# Side-Chain Changes in an Antibody Fv Against Ferredoxin DbtAb

The target is the initial dioxygenase ferredoxin DbtAb from Burkholderiaceae.

Target sequence: MGNKVYLCEVQCVPEGKMKRVDVEGLQPLAVFNVGSQFYVTSNICTHNVAVLTDGYFEGEIVECPLHGGSFNVKTGEPCSFPCEIPVKTYETVVENGKIYIAE

Starting antibody, heavy and light variable domains: VH: EVQLVQSGAEVKKPGASVKVSCKASGYGFNSPSLHWVRQAPGQGLEWMGRINLIYGSTNYAQKFQGRVTMTRDTSISTAYMELSRLRSDDTAVYYCARLNDDYWGQGTLVTVSS VL: QSVLTQPPSVSEAPRQRVTISCSGSSSDDDDPYIHWYQQLPGKAPKLLIYYDDERLAGVSDRFSGSKSGTSASLAISGLQSEDEADYYCAAQDKDKRGAVFGGGTKLTVL

The predicted pose of the binder on its target:
Amino acid sequence: MGNKVYLCEVQCVPEGKMKRVDVEGLQPLAVFNVGSQFYVTSNICTHNVAVLTDGYFEGEIVECPLHGGSFNVKTGEPCSFPCEIPVKTYETVVENGKIYIAE
Amino acid sequence: EVQLVQSGAEVKKPGASVKVSCKASGYGFNSPSLHWVRQAPGQGLEWMGRINLIYGSTNYAQKFQGRVTMTRDTSISTAYMELSRLRSDDTAVYYCARLNDDYWGQGTLVTVSS
Amino acid sequence: QSVLTQPPSVSEAPRQRVTISCSGSSSDDDDPYIHWYQQLPGKAPKLLIYYDDERLAGVSDRFSGSKSGTSASLAISGLQSEDEADYYCAAQDKDKRGAVFGGGTKLTVL
């Protein structure tokens, strides 16, 4: 298990919701709850400087608030032009009601 | 390179329904959000609702809840907005739009007159 | 529902500066980003400013946006006759996946 980085409590990210999490030394992160599974990506849209947690989130798709881009939150893969570069994803660990990423 | 082309102008009597289409070309149907916005003559812009083109889910402005239905047919890259129980104050130009990347249809004039 | 309030009209002389305000109706639902649209007569709206103060590519630097508290502003410097248009502020509600437009402001360049 190497090091893990604490992000937030599971209660802070209800089903179908997302949350911005800032960790010292990392770029901003986004935590998504899809079907009681938690996924973590970089919160920076790869097309522009917009942040994903300011956009719309439904199902597995987060829509960047600008330029119509979108990403699958499980894989980081872009789903719509103009976004062509995946967002970084992180391995998620949930223990004792707390959400972490594995470094 | 997105183009949104709407159906032509319509004249309706009060109590009828109207269904406006919005066909996307290019990659315009790959983005989740499509919005409908109307503008009565000499008036401001009024948001009516949004459809998620991927999931088909909708969000309507409270004013239109119960009278508006937004749908899409992904096989022909076309979205629809239907407004029922029309009144004279529904006379407006109706736009489909992708607000996040600023693509607007040309607008569809719907005139409701007795 | 959020309400965005704009003055119905503003006017100013050529080459001067004008400011158009946009204020949100109060509730504790603060911090919507404000976007600004220009609508020339007979045309569909065109986005100028997004995220309170970010200018869209290709938009003249005579246009600028700012926000303080619940009040946002669009400023237009060096006014030209082609700036005569209706201007709308708008906000999106990320949680309800909705949007709202202000009532619009008619700009006259005298």
């Amino acid at each position: 298990m190497g090091n893990k980085v604490y992000l937030c409590e599971v209660q802070c990210v209800p089903e179908g919701k997302m949350k911005r999490v800032d960790v010292e030394g990392l770029q901003p992160l986004a935590v998504f709850n899809v079907g009681s599974q938690f996924y973590v990506t970089s919160n920076i849209c790869t097309h522009n400087v917009a942040v994903l947690t300011d956009g719309y989130f439904e199902g597995e798709i987060v829509e960047c608030p600008l330029h119509g881009g979108s990403f699958n939150v499980k894989t980081g893969e872009p789903c719509s032009f103009p976004c062509e570069i995946p967002v970084k994803t992180y391995e998620t660990v949930v223990e004792n009601g707390k959400i972490y990423i594995a470094e | 390179e997105v183009q949104l082309v709407q159906s032509g102008a319509e004249v309706k009597k009060p109590g009828a329904s109207v269904k406006v289409s919005c066909k996307a070309s290019g990659y315009g149907f790959n983005s989740p959000s499509l919005h409908w916005v109307r503008q009565a003559p000499g008036q401001g812009l009024e948001w009516m609702g949004r459809i998620n083109l991927i999931y088909g889910s909708t969000n309507y402005a409270q004013k239109f809840q119960g009278r508006v239905t937004m749908t899409r047919d992904t096989s022909i890259s076309t979205a629809y907005m239907e407004l029922s129980r029309l009144r004279s104050d529904d006379t407006a130009v109706y736009y489909c739009a992708r607000l996040n990347d600023d693509y607007w249809g040309q607008g569809t004039l719907v005139t409701v007159s007795s | 529902q959020s309400v965005l309030t704009q003055p119905p009209s503003v006017s100013e002389a050529p080459r001067q500066r004008v400011t158009i305000s946009c204020s949100g109706s109060s509730s504790d639902d603060d911090d919507p980003y404000i976007h600004w649209y220009q609508q020339l007569p007979g045309k569909a709206p065109k986005l100028l400013i997004y995220y309170d103060d970010e200018r869209l590519a290709g938009v003249s630097d005579r246009f600028s946006g700012s926000k303080s508290g619940t009040s946002a502003s669009l400023a237009i410097s060096g006014l030209q006759s082609e700036d005569e248009a209706d201007y709308y502020c708008a906000a999106q509600d990320k949680d309800k996946r909705g949007a709202v437009f202000g009532g619009g402001t008619k700009l006259t360049v005298l």

No laboratory measurements were used: the structures and the effects on binding described here are all computational predictions. Residues are numbered sequentially along each chain.

1. The first trial makes three changes to the starting antibody: heavy-chain Y27L in CDR-H1, heavy-chain Y55N in CDR-H2 and light-chain K94S in CDR-L3. The triple variant ranks far worse, so the starting antibody remains the parent sequence. In the parent, heavy-chain Y27 packs against the target's F81, and heavy-chain Y55 covers E58, G59 and I61 while its side chain hydrogen-bonds to the backbone of E60. Light-chain K94 forms a salt bridge with D54 and a hydrogen bond to the backbone of T53. The model of the variant is too uncertain to show what replaces these contacts. Losing two aromatic rings and a positive charge together probably hurts, but the trial cannot divide the blame.

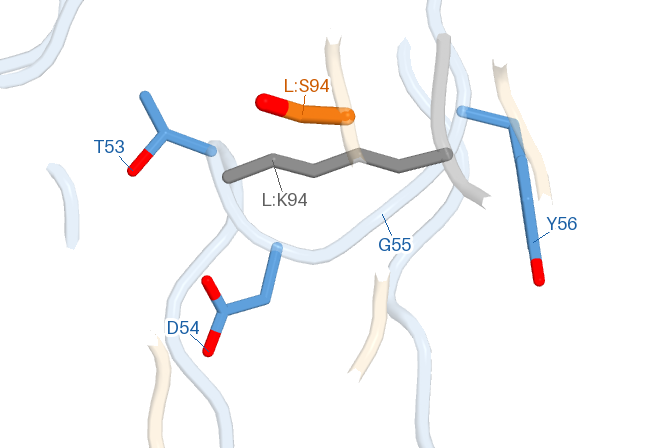
Light-chain K94S near the target's T53, D54, G55 and Y56, with the old side chain in gray, the new one in orange and the target's residues in blue. These views use one predicted model apiece and draw its polar contacts as dashes; the text follows the consensus of the predictions, so the two can differ.

2. This trial joins three light-chain changes: Y50T, in the framework beside CDR-L2, with D93E and G98R in CDR-L3. The outcome is a near tie with the parent sequence, which is kept. T50 still packs against the target's L66, as Y50 does. D93 has only a marginal contact with Y56, and E93 has no lasting one. G98 loses its backbone hydrogen bond to Y56 when it becomes arginine, yet heavy-chain R50 and N52 both gain hydrogen bonds to that same tyrosine. These gains may offset the loss, which would fit the tie.

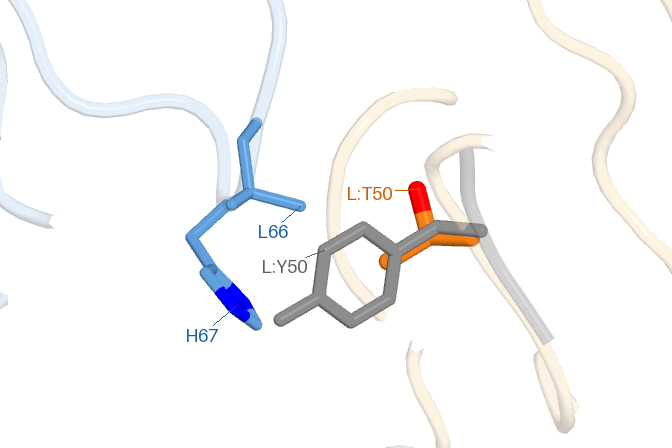
Light-chain Y50T near the target's L66 and H67, with the old binder laid onto the new pose.

3. A single change, light-chain Q92P in CDR-L3, is tested next. It scores above the parent sequence and is carried forward. The result is instructive because Q92 hydrogen-bonds to the target's Y56 and P92 makes no steady contact at all. Elsewhere, light-chain Y51 gains a hydrogen bond to D54, while heavy-chain S33 and R50 lose their packing on Y56. The listed contacts do not account for the predicted gain. Proline is more rigid than glutamine, so a steadier loop is one possible reason.

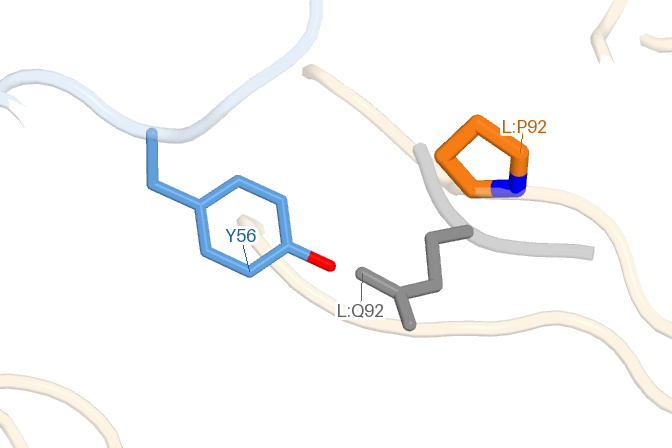
Light-chain Q92P near the target's Y56.

4. Heavy-chain P32F places a large aromatic ring in CDR-H1. The change is predicted to be harmless, neither better nor worse than the parent sequence, and it is not kept. P32 packs against the target's E63 and S70. F32 holds both and also reaches Y56, E58 and I61. In exchange, heavy-chain D101 loses its packing on H67 and G68, and light-chain R97 loses its hydrogen bond to the backbone of F57. The wider hydrophobic contact is perhaps paid for by these losses.

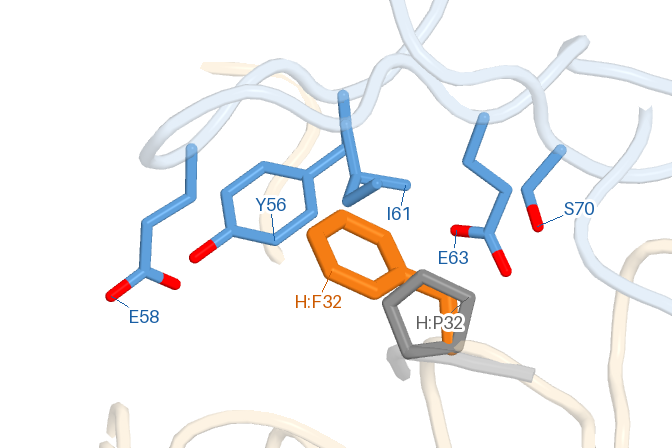
Heavy-chain P32F near the target's Y56, E58, I61, E63 and S70.

5. Two light-chain changes come together here: Y33R in CDR-L1 and R97K in CDR-L3. The pair comes out level with the parent sequence, which stays in place. Y33 packs against the target's D54, and R33 forms a salt bridge with it instead, as expected for opposite charges. K97 keeps the packing on Y56 but gives up R97's hydrogen bond to the backbone of F57. One contact is gained and another lost, so the two changes may be cancelling out, though neither is tested alone.

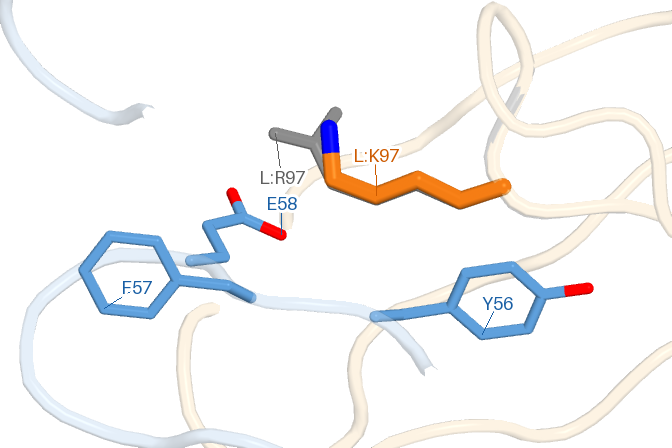
Light-chain R97K near the target's Y56, F57 and E58.

6. Position 32 of the heavy chain is revisited with P32D, which puts a negative charge where trial 4 put a ring. This variant is predicted to be strongly harmful, and the parent sequence is unchanged. D32 does find partners, hydrogen-bonding to the target's S70 and S80, but it gives up P32's packing on E63 and the whole pose shifts. Heavy-chain N100 loses both its hydrogen bond to E63 and its backbone pairing with H67, and heavy-chain Y55 no longer packs against I61. A likely reason is that an acidic side chain is poorly placed close to the target's own acidic E63.

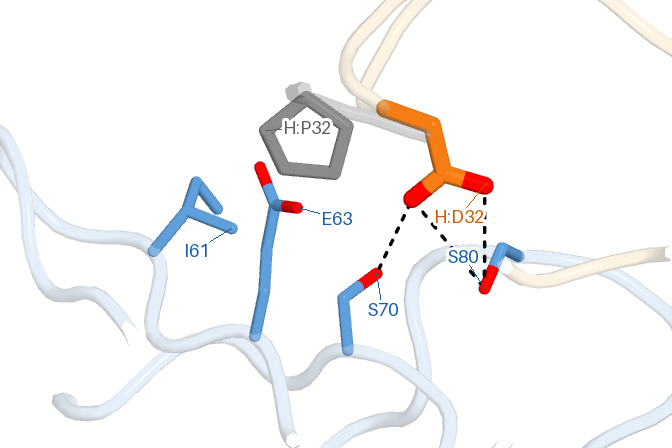
Heavy-chain P32D near the target's I61, E63, S70 and S80.

7. Light-chain Y51K in CDR-L2 is paired with light-chain G98Y in CDR-L3. Together they come out ahead in the prediction, and both enter the parent sequence. Y51 packs against the target's A50 and hydrogen-bonds to D54; K51 trades these for a salt bridge with D54. At position 98 the backbone hydrogen bond to Y56 disappears, and the new tyrosine makes no steady contact of its own. Heavy-chain R50 meanwhile gains a hydrogen bond to Y56. The new charge pairing is a plausible source of the predicted gain, but the pair is never separated.

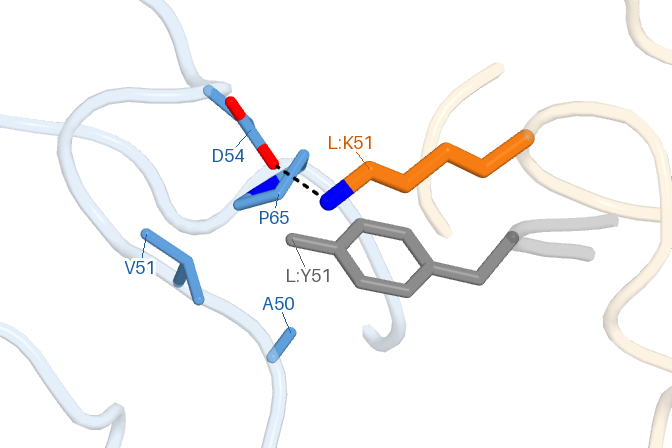
Light-chain Y51K near the target's A50, V51, D54 and P65.

8. Heavy-chain P32F returns, this time with light-chain R97F in CDR-L3. The double variant scores below the parent sequence and is dropped. F32 packs against the target's Y56, I61 and E63, giving up S70. R97 has more to lose: it packs against Y56 and hydrogen-bonds to it, hydrogen-bonds to the backbone of F57 and forms a salt bridge with E58. F97 keeps only the packing. Since P32F alone is neutral in trial 4, the loss of arginine's charge is the likelier cause, although the parent sequence has changed since then.

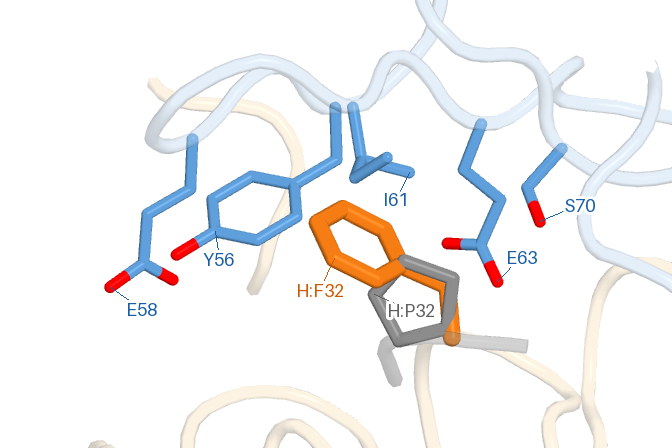
Heavy-chain P32F near the target's Y56, E58, I61, E63 and S70.

9. Three changes are combined: heavy-chain P32F once more, with light-chain P92R and Y98S, both in CDR-L3. The triple variant ranks better and becomes the parent sequence. The pose shifts, and F32 now packs against the target's H67 and G69 instead of Y56, E63 and S70. R92 hydrogen-bonds to the backbone of P65, where P92 has no steady contact, and S98 regains the backbone hydrogen bond to Y56. Heavy-chain S31 exchanges its hydrogen bond to E63 for bonds to S70 and S80. The new polar contacts probably contribute, but no single change can claim the predicted gain.

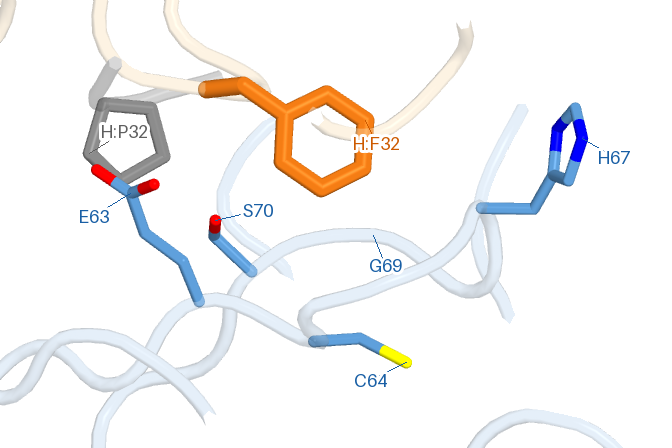
Heavy-chain P32F near the target's E63, C64, H67, G69 and S70, with the old binder laid onto the new pose.

10. Three positions change to aliphatic residues: heavy-chain H35I in CDR-H1, light-chain E54V in CDR-L2 and light-chain R97V in CDR-L3. The result is a large predicted loss, and the parent sequence stands. H35 packs against the target's Y56, and I35 has no steady contact. V54 still packs against V49, as E54 does. V97 keeps R97's packing on Y56 but loses the salt bridge with E58 and the hydrogen bond to the backbone of F57. Valine carries no charge to offer E58, which probably matters, though the loss of H35 may matter too.

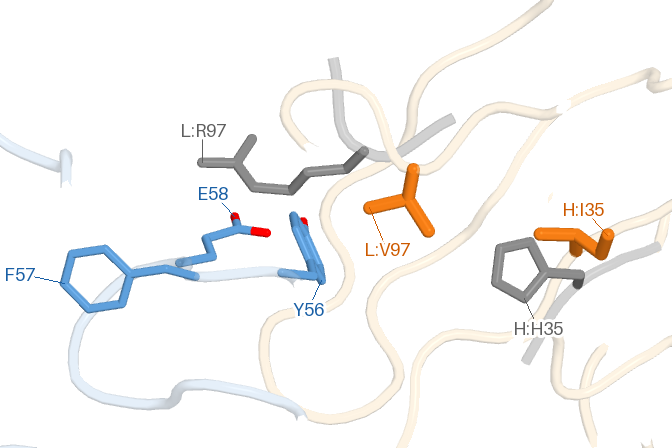
Light-chain R97V and heavy-chain H35I near the target's Y56, F57 and E58.

11. Light-chain R92Y and D95K both fall in CDR-L3. The pair ranks far worse than the parent sequence, which is retained. R92 hydrogen-bonds to the backbone of the target's P65, whereas Y92 only grazes Y56. D95 forms a salt bridge with K17, and K95 has no steady contact. Light-chain K94 gains a salt bridge with D54, but that evidently does not compensate. Reversing the charge opposite K17 sets like against like, a probable contributor that the pairing with R92Y leaves unproven.

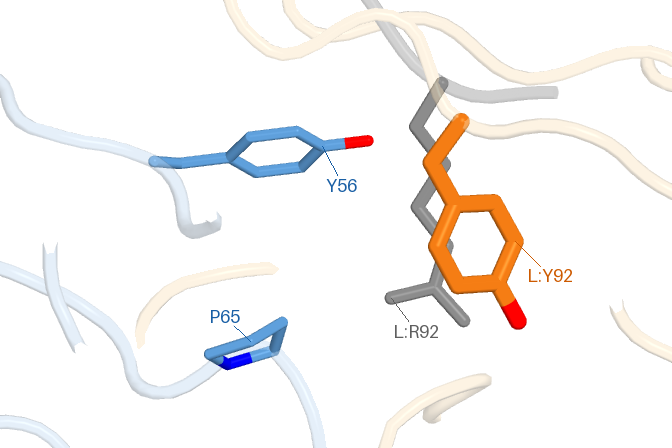
Light-chain R92Y near the target's Y56 and P65.

12. All three changes in this trial are in the heavy chain: N30M in CDR-H1, Y55T in CDR-H2 and D101N in CDR-H3. The combination is predicted to be severely harmful and is not adopted. N30 has only a slight contact with the target's C79, and D101 packs against H67. Y55 does much more, covering E58, G59 and I61 and hydrogen-bonding to the backbone of E60. The variant's pose is too poorly defined to read new contacts from it. Threonine is much smaller than tyrosine and has no ring, so lost coverage at position 55 is a reasonable suspect.

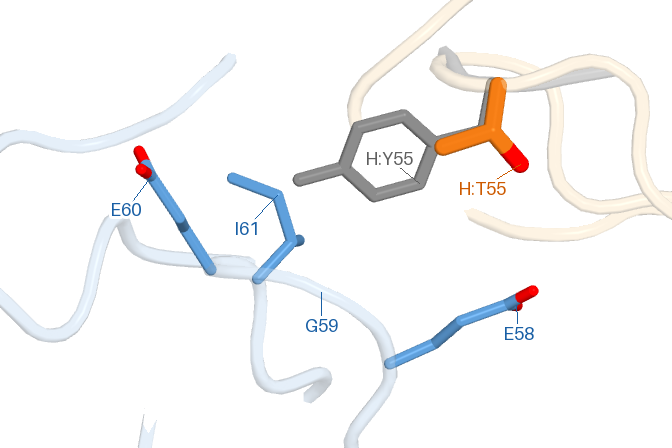
Heavy-chain Y55T near the target's E58, G59, E60 and I61, with the variant laid onto the earlier design's pose.

13. Light-chain E54A, in CDR-L2, is tried alone. It makes essentially no difference in the prediction, and the parent sequence keeps its glutamate. E54 packs against the target's V49, and the shorter A54 only just reaches it. No other contact changes, which suggests that this packing contributes little.

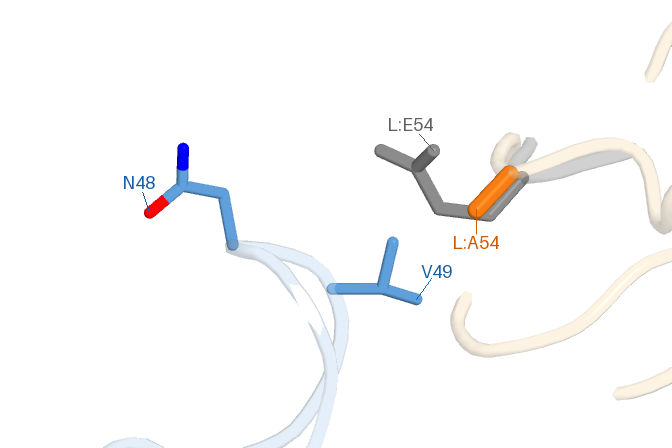
Light-chain E54A near the target's N48 and V49.

14. Light-chain R97I and A99F are both in CDR-L3. This pair falls far behind the parent sequence and is set aside. I97 still packs against the target's Y56 but, like the valine of trial 10, loses the salt bridge with E58 and the hydrogen bond to the backbone of F57. A99 has a marginal contact with Y56, and F99 has no steady one. The pose shifts, and light-chain K94 loses its hydrogen bond to the backbone of T53. The missing charge at position 97 is a likely factor, but the bulky F99 may also disturb the loop.

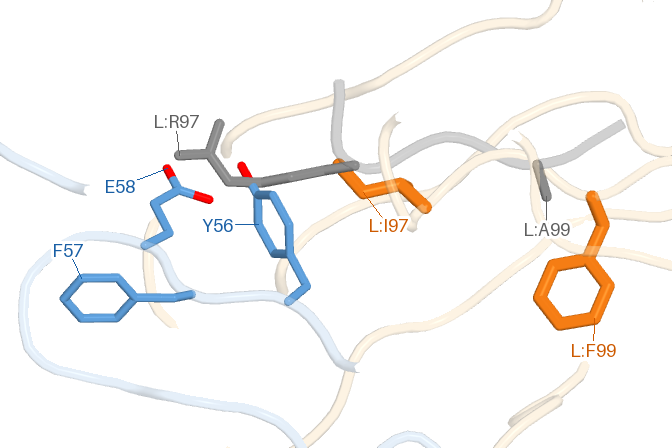
Light-chain R97I and A99F near the target's Y56, F57 and E58.

15. Heavy-chain G28N adds a polar side chain in CDR-H1. The change scores below the parent sequence and is not kept. Neither residue does much directly: G28 lies at the margin of the target's S80, and N28 at that of C79. The differences are in its neighbors. Heavy-chain Y27 loses its packing on C83, and heavy-chain S31 loses its hydrogen bond to E84 while rearranging those to S70 and S80. Glycine is the smallest and most flexible residue, so replacing it may disturb the loop.

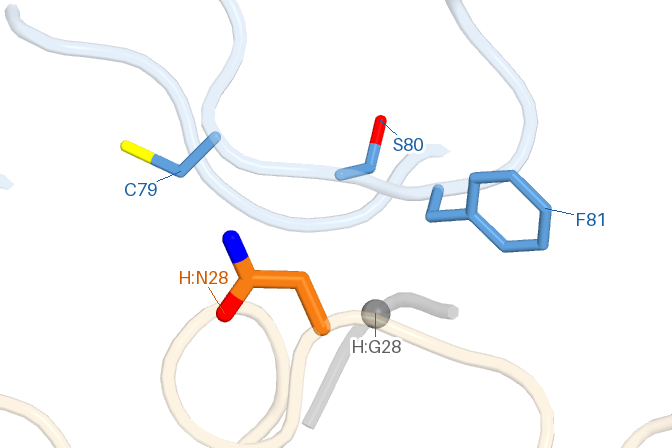
Heavy-chain G28N near the target's C79, S80 and F81.

The overall best is therefore the parent sequence set in trial 9, which ranks far better than the starting antibody. It carries heavy-chain P32F and light-chain Y51K, Q92R and G98S.

Final antibody, heavy and light variable domains: VH: EVQLVQSGAEVKKPGASVKVSCKASGYGFNSFSLHWVRQAPGQGLEWMGRINLIYGSTNYAQKFQGRVTMTRDTSISTAYMELSRLRSDDTAVYYCARLNDDYWGQGTLVTVSS VL: QSVLTQPPSVSEAPRQRVTISCSGSSSDDDDPYIHWYQQLPGKAPKLLIYKDDERLAGVSDRFSGSKSGTSASLAISGLQSEDEADYYCAARDKDKRSAVFGGGTKLTVL

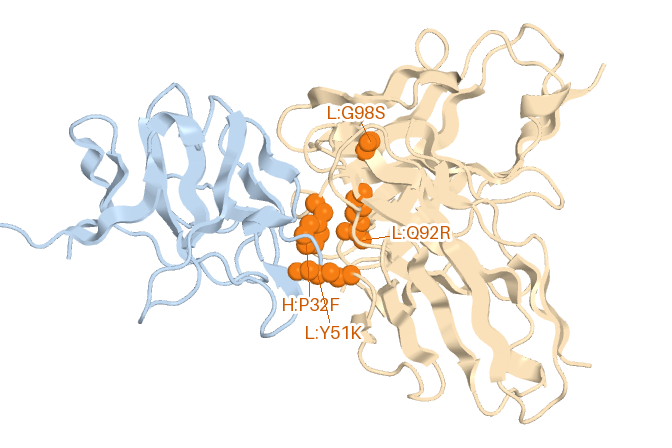
The whole final complex, with the target in pale blue, the binder in pale orange and the side chains that differ from the start as orange spheres.

**What this target wants from a binder**

The predictions favor a binder that answers the target's acidic residues with positive charge and covers its Y56 to I61 strand and nearby loops. Light-chain position 97 is the clearest case. Arginine there reaches Y56, F57 and E58; lysine is tolerated alongside Y33R, while phenylalanine, valine and isoleucine all appear in variants that rank worse, though never alone. Lysine at light-chain position 51 suits D54, and aspartate at 95 suits K17, each judged only in combination.

In the heavy chain, a large aromatic residue at position 55 looks valuable, since both variants that replace it with a small polar residue rank far worse, again among other changes. Position 32 accepts proline or phenylalanine but not aspartate, and position 28 is best left as glycine. Light-chain position 92 is harder to reduce to a rule: proline improves on glutamine, arginine belongs to the best design, and tyrosine appears only in a losing pair. Light-chain position 54 is a place of freedom, where alanine does as well as glutamate.

What to avoid, then, is negative charge near E63, uncharged replacements for the arginine facing E58, and the loss of broad aromatic cover over E58 to I61. A contact count alone is a poor guide: Q92P gives up a hydrogen bond and still ranks better.